# Editing an antibody against a Frankiaceae monooxygenase

The starting design is an antibody Fv whose loops rest against helices, strands and a connecting loop of an antibiotic biosynthesis monooxygenase from Frankiaceae.

Target: MSVTVIVKFVVDPTMFGEAHRERAAEFAAVSSDGKAQGCLHHRFVAGEDHVLAVDEWESVEAFQNFFANQTEIPGLMQAAGVSAPPEVSVYQSLNSADSF

Starting design: VH: EVKLHQSGAELVNPGASVKISCKAPGYILKKHYIEWVKQRPGHGLEWIGEIWPFVGKKNYNEKFKDKATFTADTSSNTAYMQLSSLTSDDSAVYYCAKQYFDYWGQGTTVTVSS VL: DIELTQSPSSMYASLGERVTITCKASQDVKIWMNWFQQKPGKSPKTLIYHTNKLADGVPSRFSGSGSGQDYSLIISSLEFEDMGIYYCLQLNWYSSTFGGGTKLELK

Here is the predicted structure of the unmutated complex.
Amino acid sequence: MSVTVIVKFVVDPTMFGEAHRERAAEFAAVSSDGKAQGCLHHRFVAGEDHVLAVDEWESVEAFQNFFANQTEIPGLMQAAGVSAPPEVSVYQSLNSADSF
Amino acid sequence: EVKLHQSGAELVNPGASVKISCKAPGYILKKHYIEWVKQRPGHGLEWIGEIWPFVGKKNYNEKFKDKATFTADTSSNTAYMQLSSLTSDDSAVYYCAKQYFDYWGQGTTVTVSS
Amino acid sequence: DIELTQSPSSMYASLGERVTITCKASQDVKIWMNWFQQKPGKSPKTLIYHTNKLADGVPSRFSGSGSGQDYSLIISSLEFEDMGIYYCLQLNWYSSTFGGGTKLELK
């Protein structure tokens, strides 16, 4: 019953990439905290005018509890050039033989 | 197309409370904050605060933290704002809006009788 | 605690004139500035988002510009239906702030 969670940050991807490298330890601490609370996979991907966190979580509730209680994410994202709150989308897996 | 539908006009006594509803598509309550805005007659727009039902986060303008309370019912796809201890200064049109303010409700007029 | 100072608070203009409304923020808002039009008795309508992006269905005579602390809404050639009140809005993670409004009236 794992779910895919896409978190969209409207930001200059170059600015985000620089902050992501410069503050790597803070990003790693946040992702480690997420892993401890049921995050199964986590990565950032860049679009033209945004960055996505592409996650897999054990459940919707695990993501909700983590994101609601995480105190470092807003400051870290603001430092990366993300001024507005993100958009969150949740998807159920379509399990099939072509999945890997 | 996003449509936000608010409850109807209220005529209330001083000192009472009123609860305004804002019905939105369910995906909106999952993806976004619902914003609340006040507009007194002849005045500009004032941000009251916001609620993101899916995440459970709320932010209040400090001016309104003792006046407004936000709740939501995800099973009915409805966000609520309760205004307490009403005075004549609370007589206004109240709007809900989607995060980023790209879609607005039609407004709910609250009139506090004197 | 971002404050927005919108100018002018009111103005008269003639049909066909170019109208400029300004919004000054108390700090750099990193181009997160929106503009709205409100007609009497109606909900606000989004004109411009993210400083210079035109909302769907909004005539091309409307445009926005700015950076840092200084932002503008421009109506290139005023039409009768453009009468109303205009607001700027700044967004961030914790709060939103409206400008005081600009009432635009036909001369």

Antibody residues are labelled heavy or light, and numbering runs sequentially along each chain. In CDR-H2, heavy W52, F54 and V55 cover a largely hydrophobic target patch that includes F63, F67, V88 and V90. Light W93, in CDR-L3, lies between the target helix around M77 and the loop from V82 to P86. Heavy Q99 and Y100 hydrogen-bond to that loop's backbone, and heavy K31 pairs with target E87.

Each mutant is built on the current lead, the best design so far, and compared with it. All structures, and all verdicts on whether binding rises, falls or holds, are computed rather than measured.

## 1. What do heavy K30G and light Y94E do together?

Heavy K30, in CDR-H1, grazes target V88. Light Y94, in CDR-L3, rests against target P74.

Result: The pair is predicted to be very harmful, and the mutant cannot be placed reliably on the target. Glycine may loosen its loop and glutamate may be a poor partner for proline, but their effects cannot be separated.

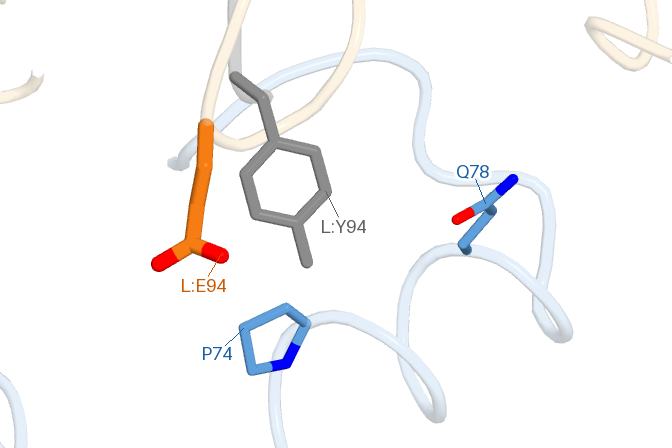
Light Y94E near target P74 and Q78, with the old side chain gray, the new one orange and target residues blue. These views use one predicted model apiece and draw its polar contacts as dashes; a bond that most other predictions lack is treated as absent in the text.

## 2. What happens when heavy K31D reverses a charge?

Heavy K31 lies against target E87 and forms a salt bridge with it.

Result: This edit is predicted to be harmful. The new contacts are uncertain, but aspartate probably repels the nearby glutamate.

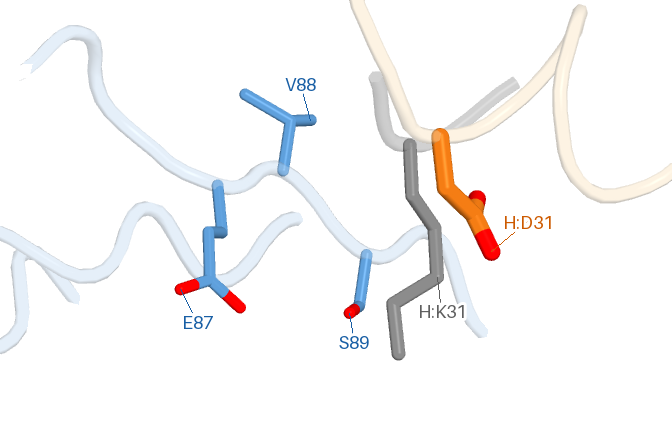
Heavy K31D beside target E87, V88 and S89.

## 3. How do heavy K31R and Y33F fare?

The first edit keeps a positive charge by target E87. The second removes the hydroxyl from a ring that contacts target P85.

Result: Together they are predicted to be very harmful, leaving no dependable model of the complex. Both edits are chemically conservative, and neither can be blamed individually.

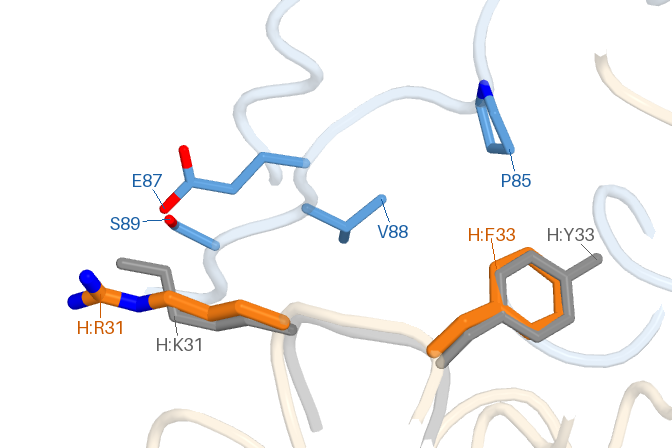
Heavy K31R and Y33F with target P85, E87, V88 and S89.

## 4. What about light N92K with light W93Y?

Light N92 only brushes target S83 and P85. Light W93 nestles among target residues including P74, M77 and P86, and hydrogen-bonds to the backbone from V82 to A84.

Result: The prediction is a very harmful change, with the antibody's position unresolved. Tyrosine may fail to fill the tryptophan's space, though the added lysine could also contribute.

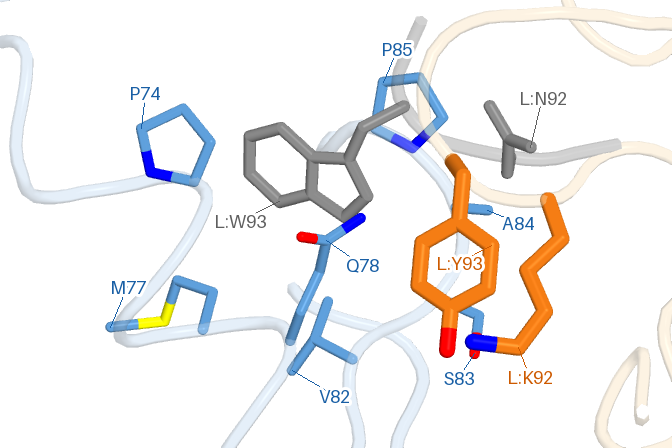
Light W93Y and N92K, overlaid on the earlier design's pose, with target P74, M77, Q78 and V82 to P85.

## 5. How does heavy Y33I combine with light W93Y?

Heavy Y33 and light W93 both contact target P85, and the tryptophan also reaches the neighbouring helix.

Result: This combination, too, is predicted to be very harmful and yields no trustworthy placement. Suspicion falls on light W93Y, shared with the previous mutant, although neither isolates it.

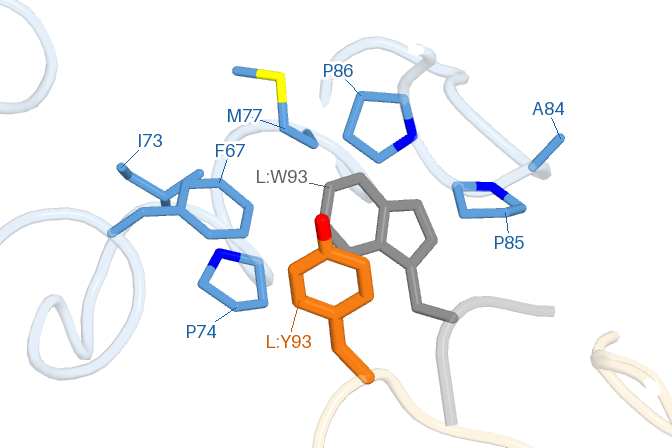
Light W93Y among target residues including P74, M77, P85 and P86.

## 6. What does heavy F54R do?

Heavy F54 sits against target V60, F63, Q64 and V90, and its backbone hydrogen-bonds to Q64.

Result: Arginine here is predicted to be very harmful. Its contacts cannot be established, but a charged group probably suits this greasy patch much less than a phenyl ring does.

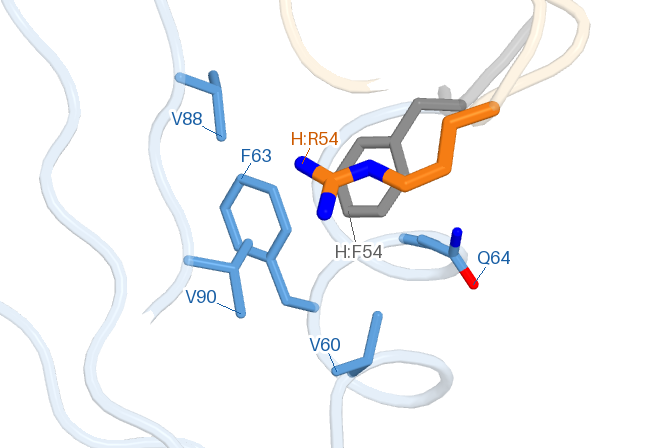
Heavy F54R, overlaid on the earlier design's pose, with target V60, F63, Q64, V88 and V90.

## 7. What comes of heavy K30V?

A short, branched, nonpolar side chain replaces the lysine that skims target V88.

Result: The edit is predicted to be helpful, and this mutant becomes the current lead. The valine makes no lasting target contact. Heavy F54 now reaches target V88, while heavy K31 loses its salt bridge and heavy Q99 its hydrogen bond to target P85. These contacts do not clearly explain the gain, which may come from the shape of CDR-H1.

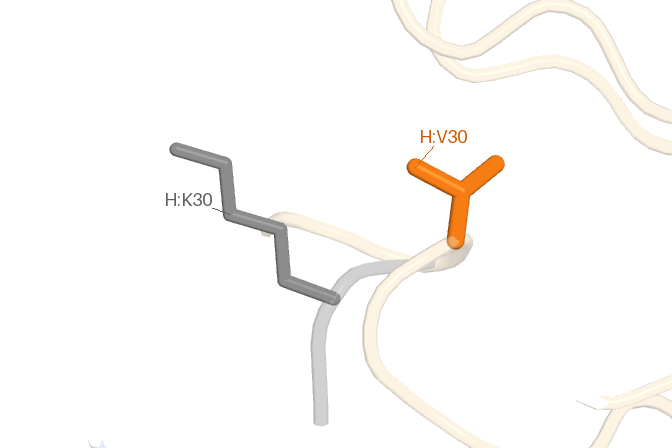
Heavy K30V, with the old binder overlaid on the new pose and no target residue near enough to draw.

## 8. What do heavy K31R and H32Y do together?

In the current lead, heavy K31 just grazes target V88 and S89, and heavy H32 has no consistent target contact.

Result: Predicted to be very helpful, both edits join the current lead. Heavy R31 lies against target V90, and heavy Y32 against E87. Light K30 gains contact with target S83 and light Y94 a hydrogen bond to Q78, while light W93 gives up its packing against V82 and its backbone-to-backbone bond with S83.

The larger side chains probably reach the target strand better, but the credit belongs to the pair. Heavy K31R also appeared in mutant 3, with a different partner and background.

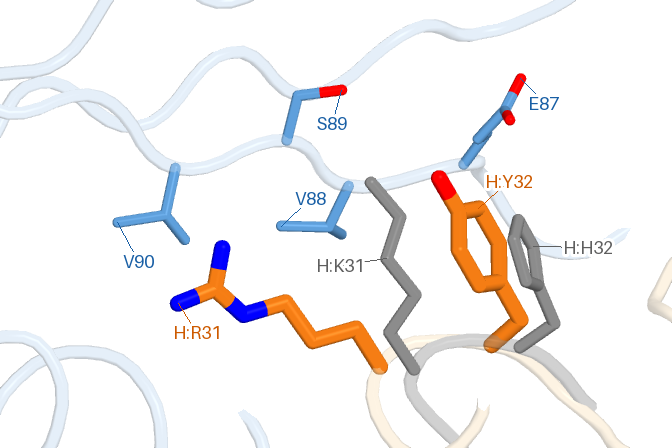
Heavy K31R and H32Y along target E87, V88, S89 and V90.

## 9. How does light N92S fare?

Light N92 makes only glancing contact with target S83, A84 and P85.

Result: The shorter side chain is predicted to be very harmful. Serine brushes the same residues, but its neighbours change. Light W93 regains the contacts it just gave up yet loses its hydrogen bond to the target V82 backbone, and light Y94 loses its bond to Q78. Asparagine may therefore help set the shape of CDR-L3.

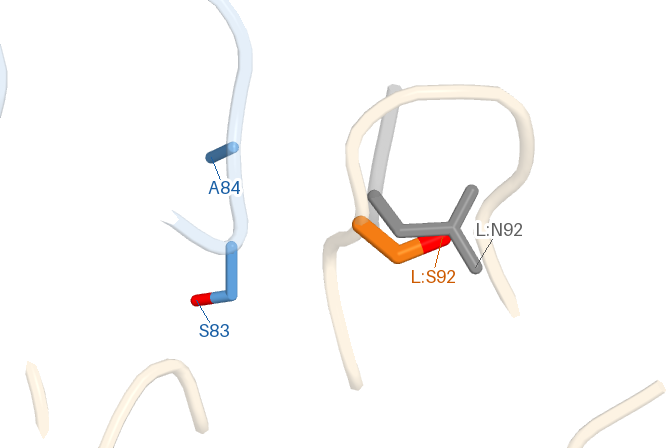
Light N92S beside target S83 and A84.

## 10. What if heavy R31K accompanies light N92S?

Heavy R31 contacts target V90, while light N92 skirts the target loop from S83 to P85.

Result: The two are predicted to be very harmful. Lysine only grazes target V88 and S89, and serine keeps the faint loop contacts. Light W93 regains its backbone bond with target S83, but heavy V55 leaves F67 and A68, and light Y94 loses its bond to Q78. Since light N92S is damaging alone, the lysine's share is unclear.

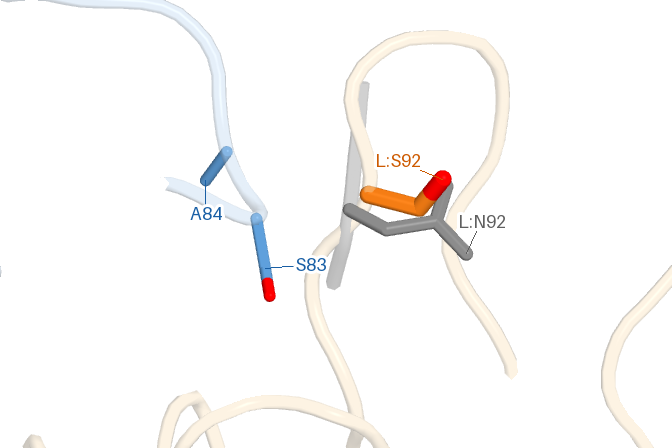
Light N92S in the double mutant, with target S83 and A84.

## 11. What about heavy R31K with heavy W52L?

Heavy R31 meets target V90, and heavy W52 spans target F67 and V88.

Result: These edits are predicted to be very harmful, and no reliable arrangement emerges. Both shrink a contacting side chain, so either could be responsible.

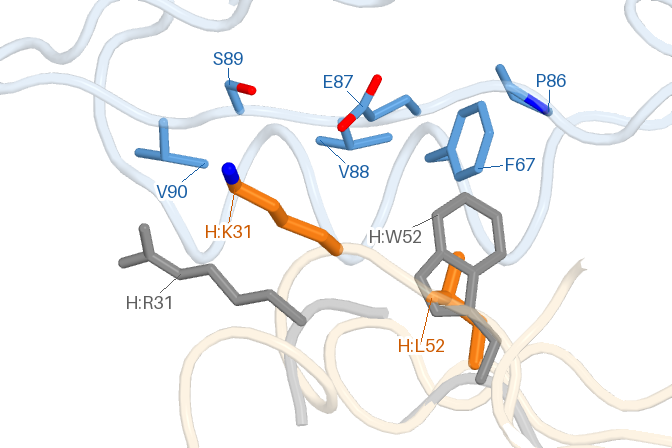
Heavy R31K and W52L with target F67 and P86 to V90.

## 12. What does heavy W52L do alone?

This mutant keeps heavy R31 and changes only the tryptophan against target F67 and V88.

Result: Even alone, the edit is predicted to be very harmful, with the pose again uncertain. Leucine is hydrophobic but probably lacks the broad, flat surface needed to bridge helix and strand.

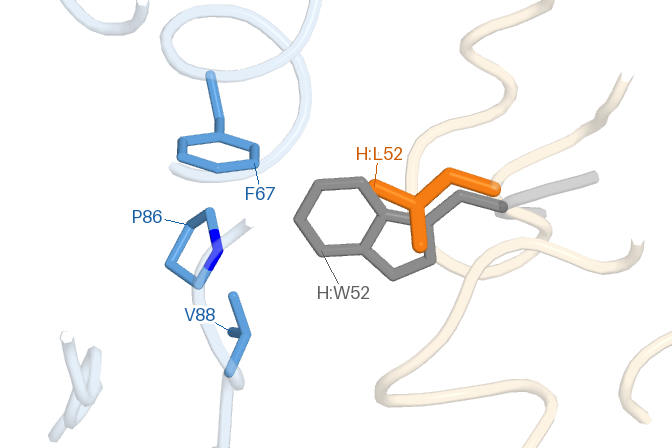
Heavy W52L near target F67, P86 and V88.

## 13. What happens with light Y94L?

In the current lead, light Y94 hydrogen-bonds to target Q78.

Result: Leucine is predicted to be very harmful here. It settles against target P74, heavy Y100 and light L91 pick up A84, and heavy Q99 bonds to the P85 backbone. Meanwhile heavy R31 loses target V90, light K30 loses S83 and light W93 loses Q78. Leucine's side chain cannot hydrogen-bond, which may let the whole interface shift.

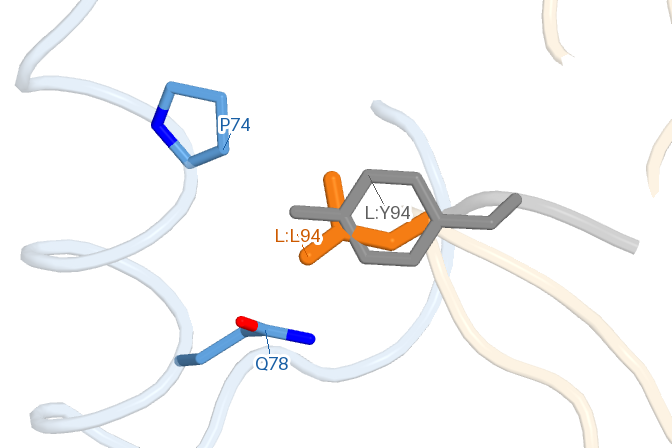
Light Y94L with target P74 and Q78.

## 14. How does heavy V30T fare?

Heavy V30 has no regular target contact. Threonine keeps its shape but swaps a methyl for a hydroxyl.

Result: The swap is predicted to be very harmful, and the complex cannot be modelled with confidence. Target contacts offer no explanation. Valine's advantage over both lysine and threonine suggests that a nonpolar side chain supports this loop.

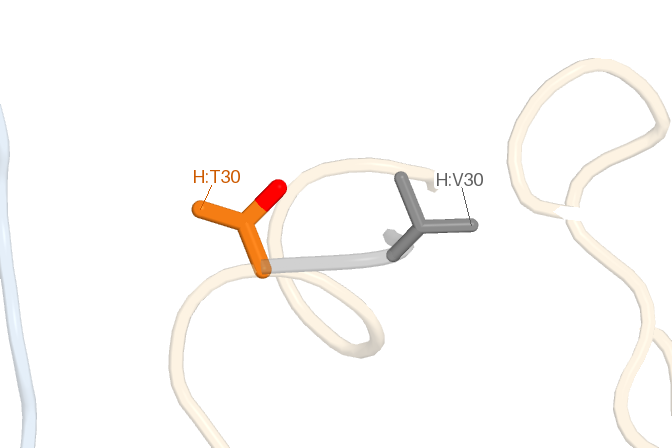
Heavy V30T, with no target residue close enough to show.

## 15. What comes of heavy Q99A?

Heavy Q99, in CDR-H3, hydrogen-bonds to the backbone of target P86 in the current lead.

Result: Trimming it is predicted to be very harmful and leaves the placement in doubt. The likely cost is the amide that makes that bond.

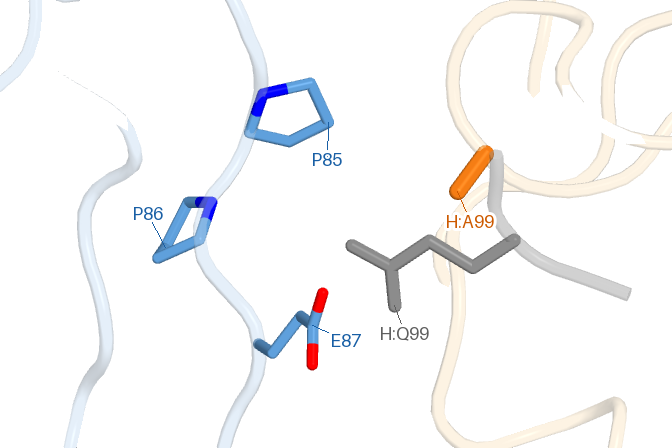
Heavy Q99A beside target P85, P86 and E87.

## 16. What does heavy Y100P do?

Next door, heavy Y100 hydrogen-bonds to the backbone of target P85 and E87.

Result: Proline is predicted to be very harmful, with no clear pose to inspect. It removes the tyrosine's hydrogen-bonding groups and restricts the backbone, and either effect could disrupt CDR-H3.

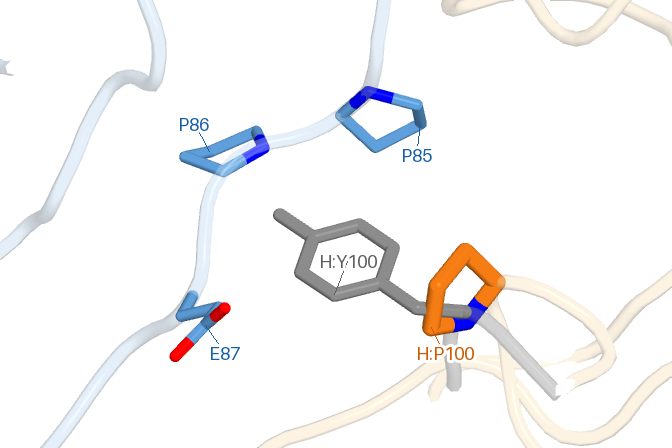
Heavy Y100P beside target P85, P86 and E87.

## 17. What happens with light K30N?

Light K30, in CDR-L1, leans on target S83. Asparagine is shorter and uncharged.

Result: This edit is predicted to be helpful and is carried into the current lead. Asparagine only brushes target S83, so the contacts do not explain the gain. A compact, neutral residue may simply be easier to accommodate.

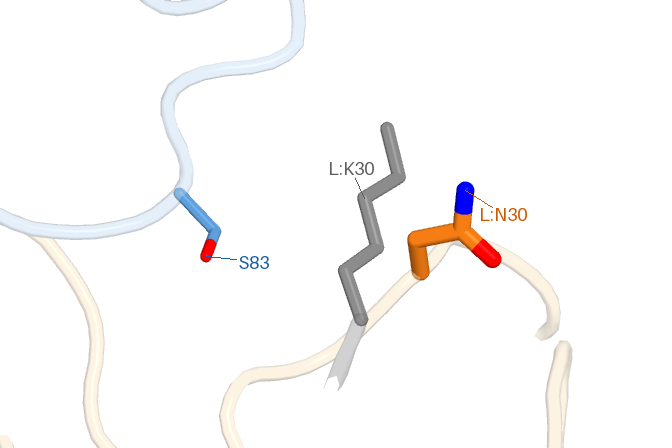
Light K30N next to target S83.

## 18. How do heavy F54S and light W32M combine?

Heavy F54 covers target V60, F63, Q64, V88 and V90. Light W32, in CDR-L1, contacts target V10 and A84.

Result: Replacing both aromatics is predicted to be very harmful, and the mutant has no convincing placement. Lost hydrophobic surface is the likely cause, though the damage cannot be divided between the edits.

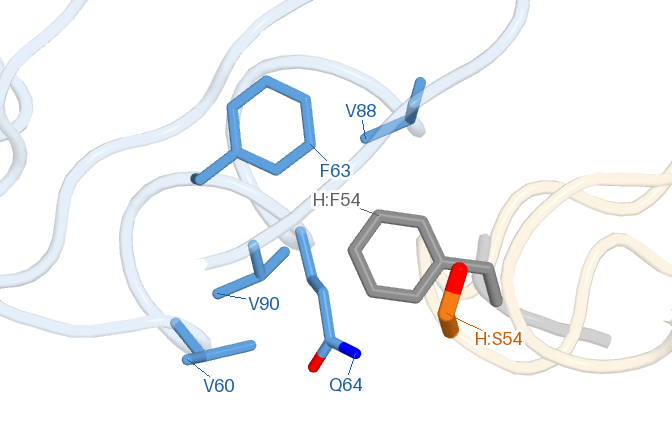
Heavy F54S with target V60, F63, Q64, V88 and V90.

## The final design

The best design is mutant 17, which carries heavy K30V, K31R and H32Y plus light K30N. Together these edits are predicted to be very helpful relative to the start, and the interface is modelled with confidence.

Final design: VH: EVKLHQSGAELVNPGASVKISCKAPGYILVRYYIEWVKQRPGHGLEWIGEIWPFVGKKNYNEKFKDKATFTADTSSNTAYMQLSSLTSDDSAVYYCAKQYFDYWGQGTTVTVSS VL: DIELTQSPSSMYASLGERVTITCKASQDVNIWMNWFQQKPGKSPKTLIYHTNKLADGVPSRFSGSGSGQDYSLIISSLEFEDMGIYYCLQLNWYSSTFGGGTKLELK

In this model, heavy K98 forms a salt bridge with target E87, light K53 forms another with target D49, and light H50 contacts target V10. None of these antibody positions was edited.

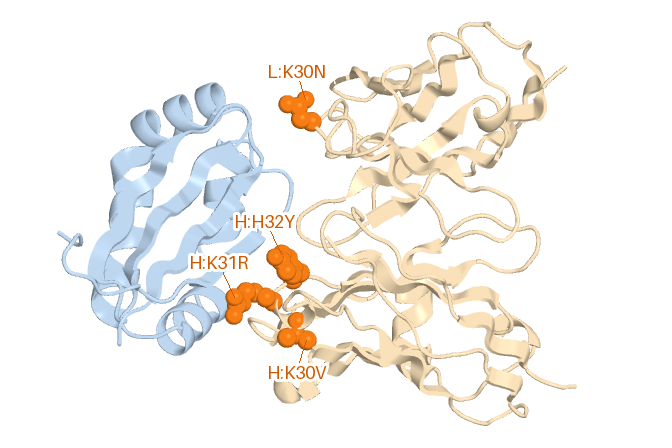
The whole final complex, with the target pale blue, the binder pale orange and side chains that differ from the start as orange spheres.

## What this target wants from a binder

The predictions favor large aromatics on the target's hydrophobic surfaces. Single edits support heavy W52 and F54 across the helix and strand patch. Light W93, light W32 and heavy Y33 also look worth keeping, though that evidence comes from paired edits.

Hydrogen-bonding side chains are favored alongside them: heavy Q99 and Y100 for the target backbone from P85 to E87, and light Y94 for target Q78. Along the strand from E87 to V90, the preference is for heavy R31 and Y32 as a pair. Positions with little or no contact matter too, with valine favored at heavy 30 and asparagine at light 30 and 92.

The predictions argue against shrinking the contacting aromatics, putting a charge at heavy 54, placing an acid at heavy 31 near target E87, or removing the hydrogen-bonding groups of CDR-H3. They also caution against assuming that a small edit such as heavy V30T or light N92S will be harmless.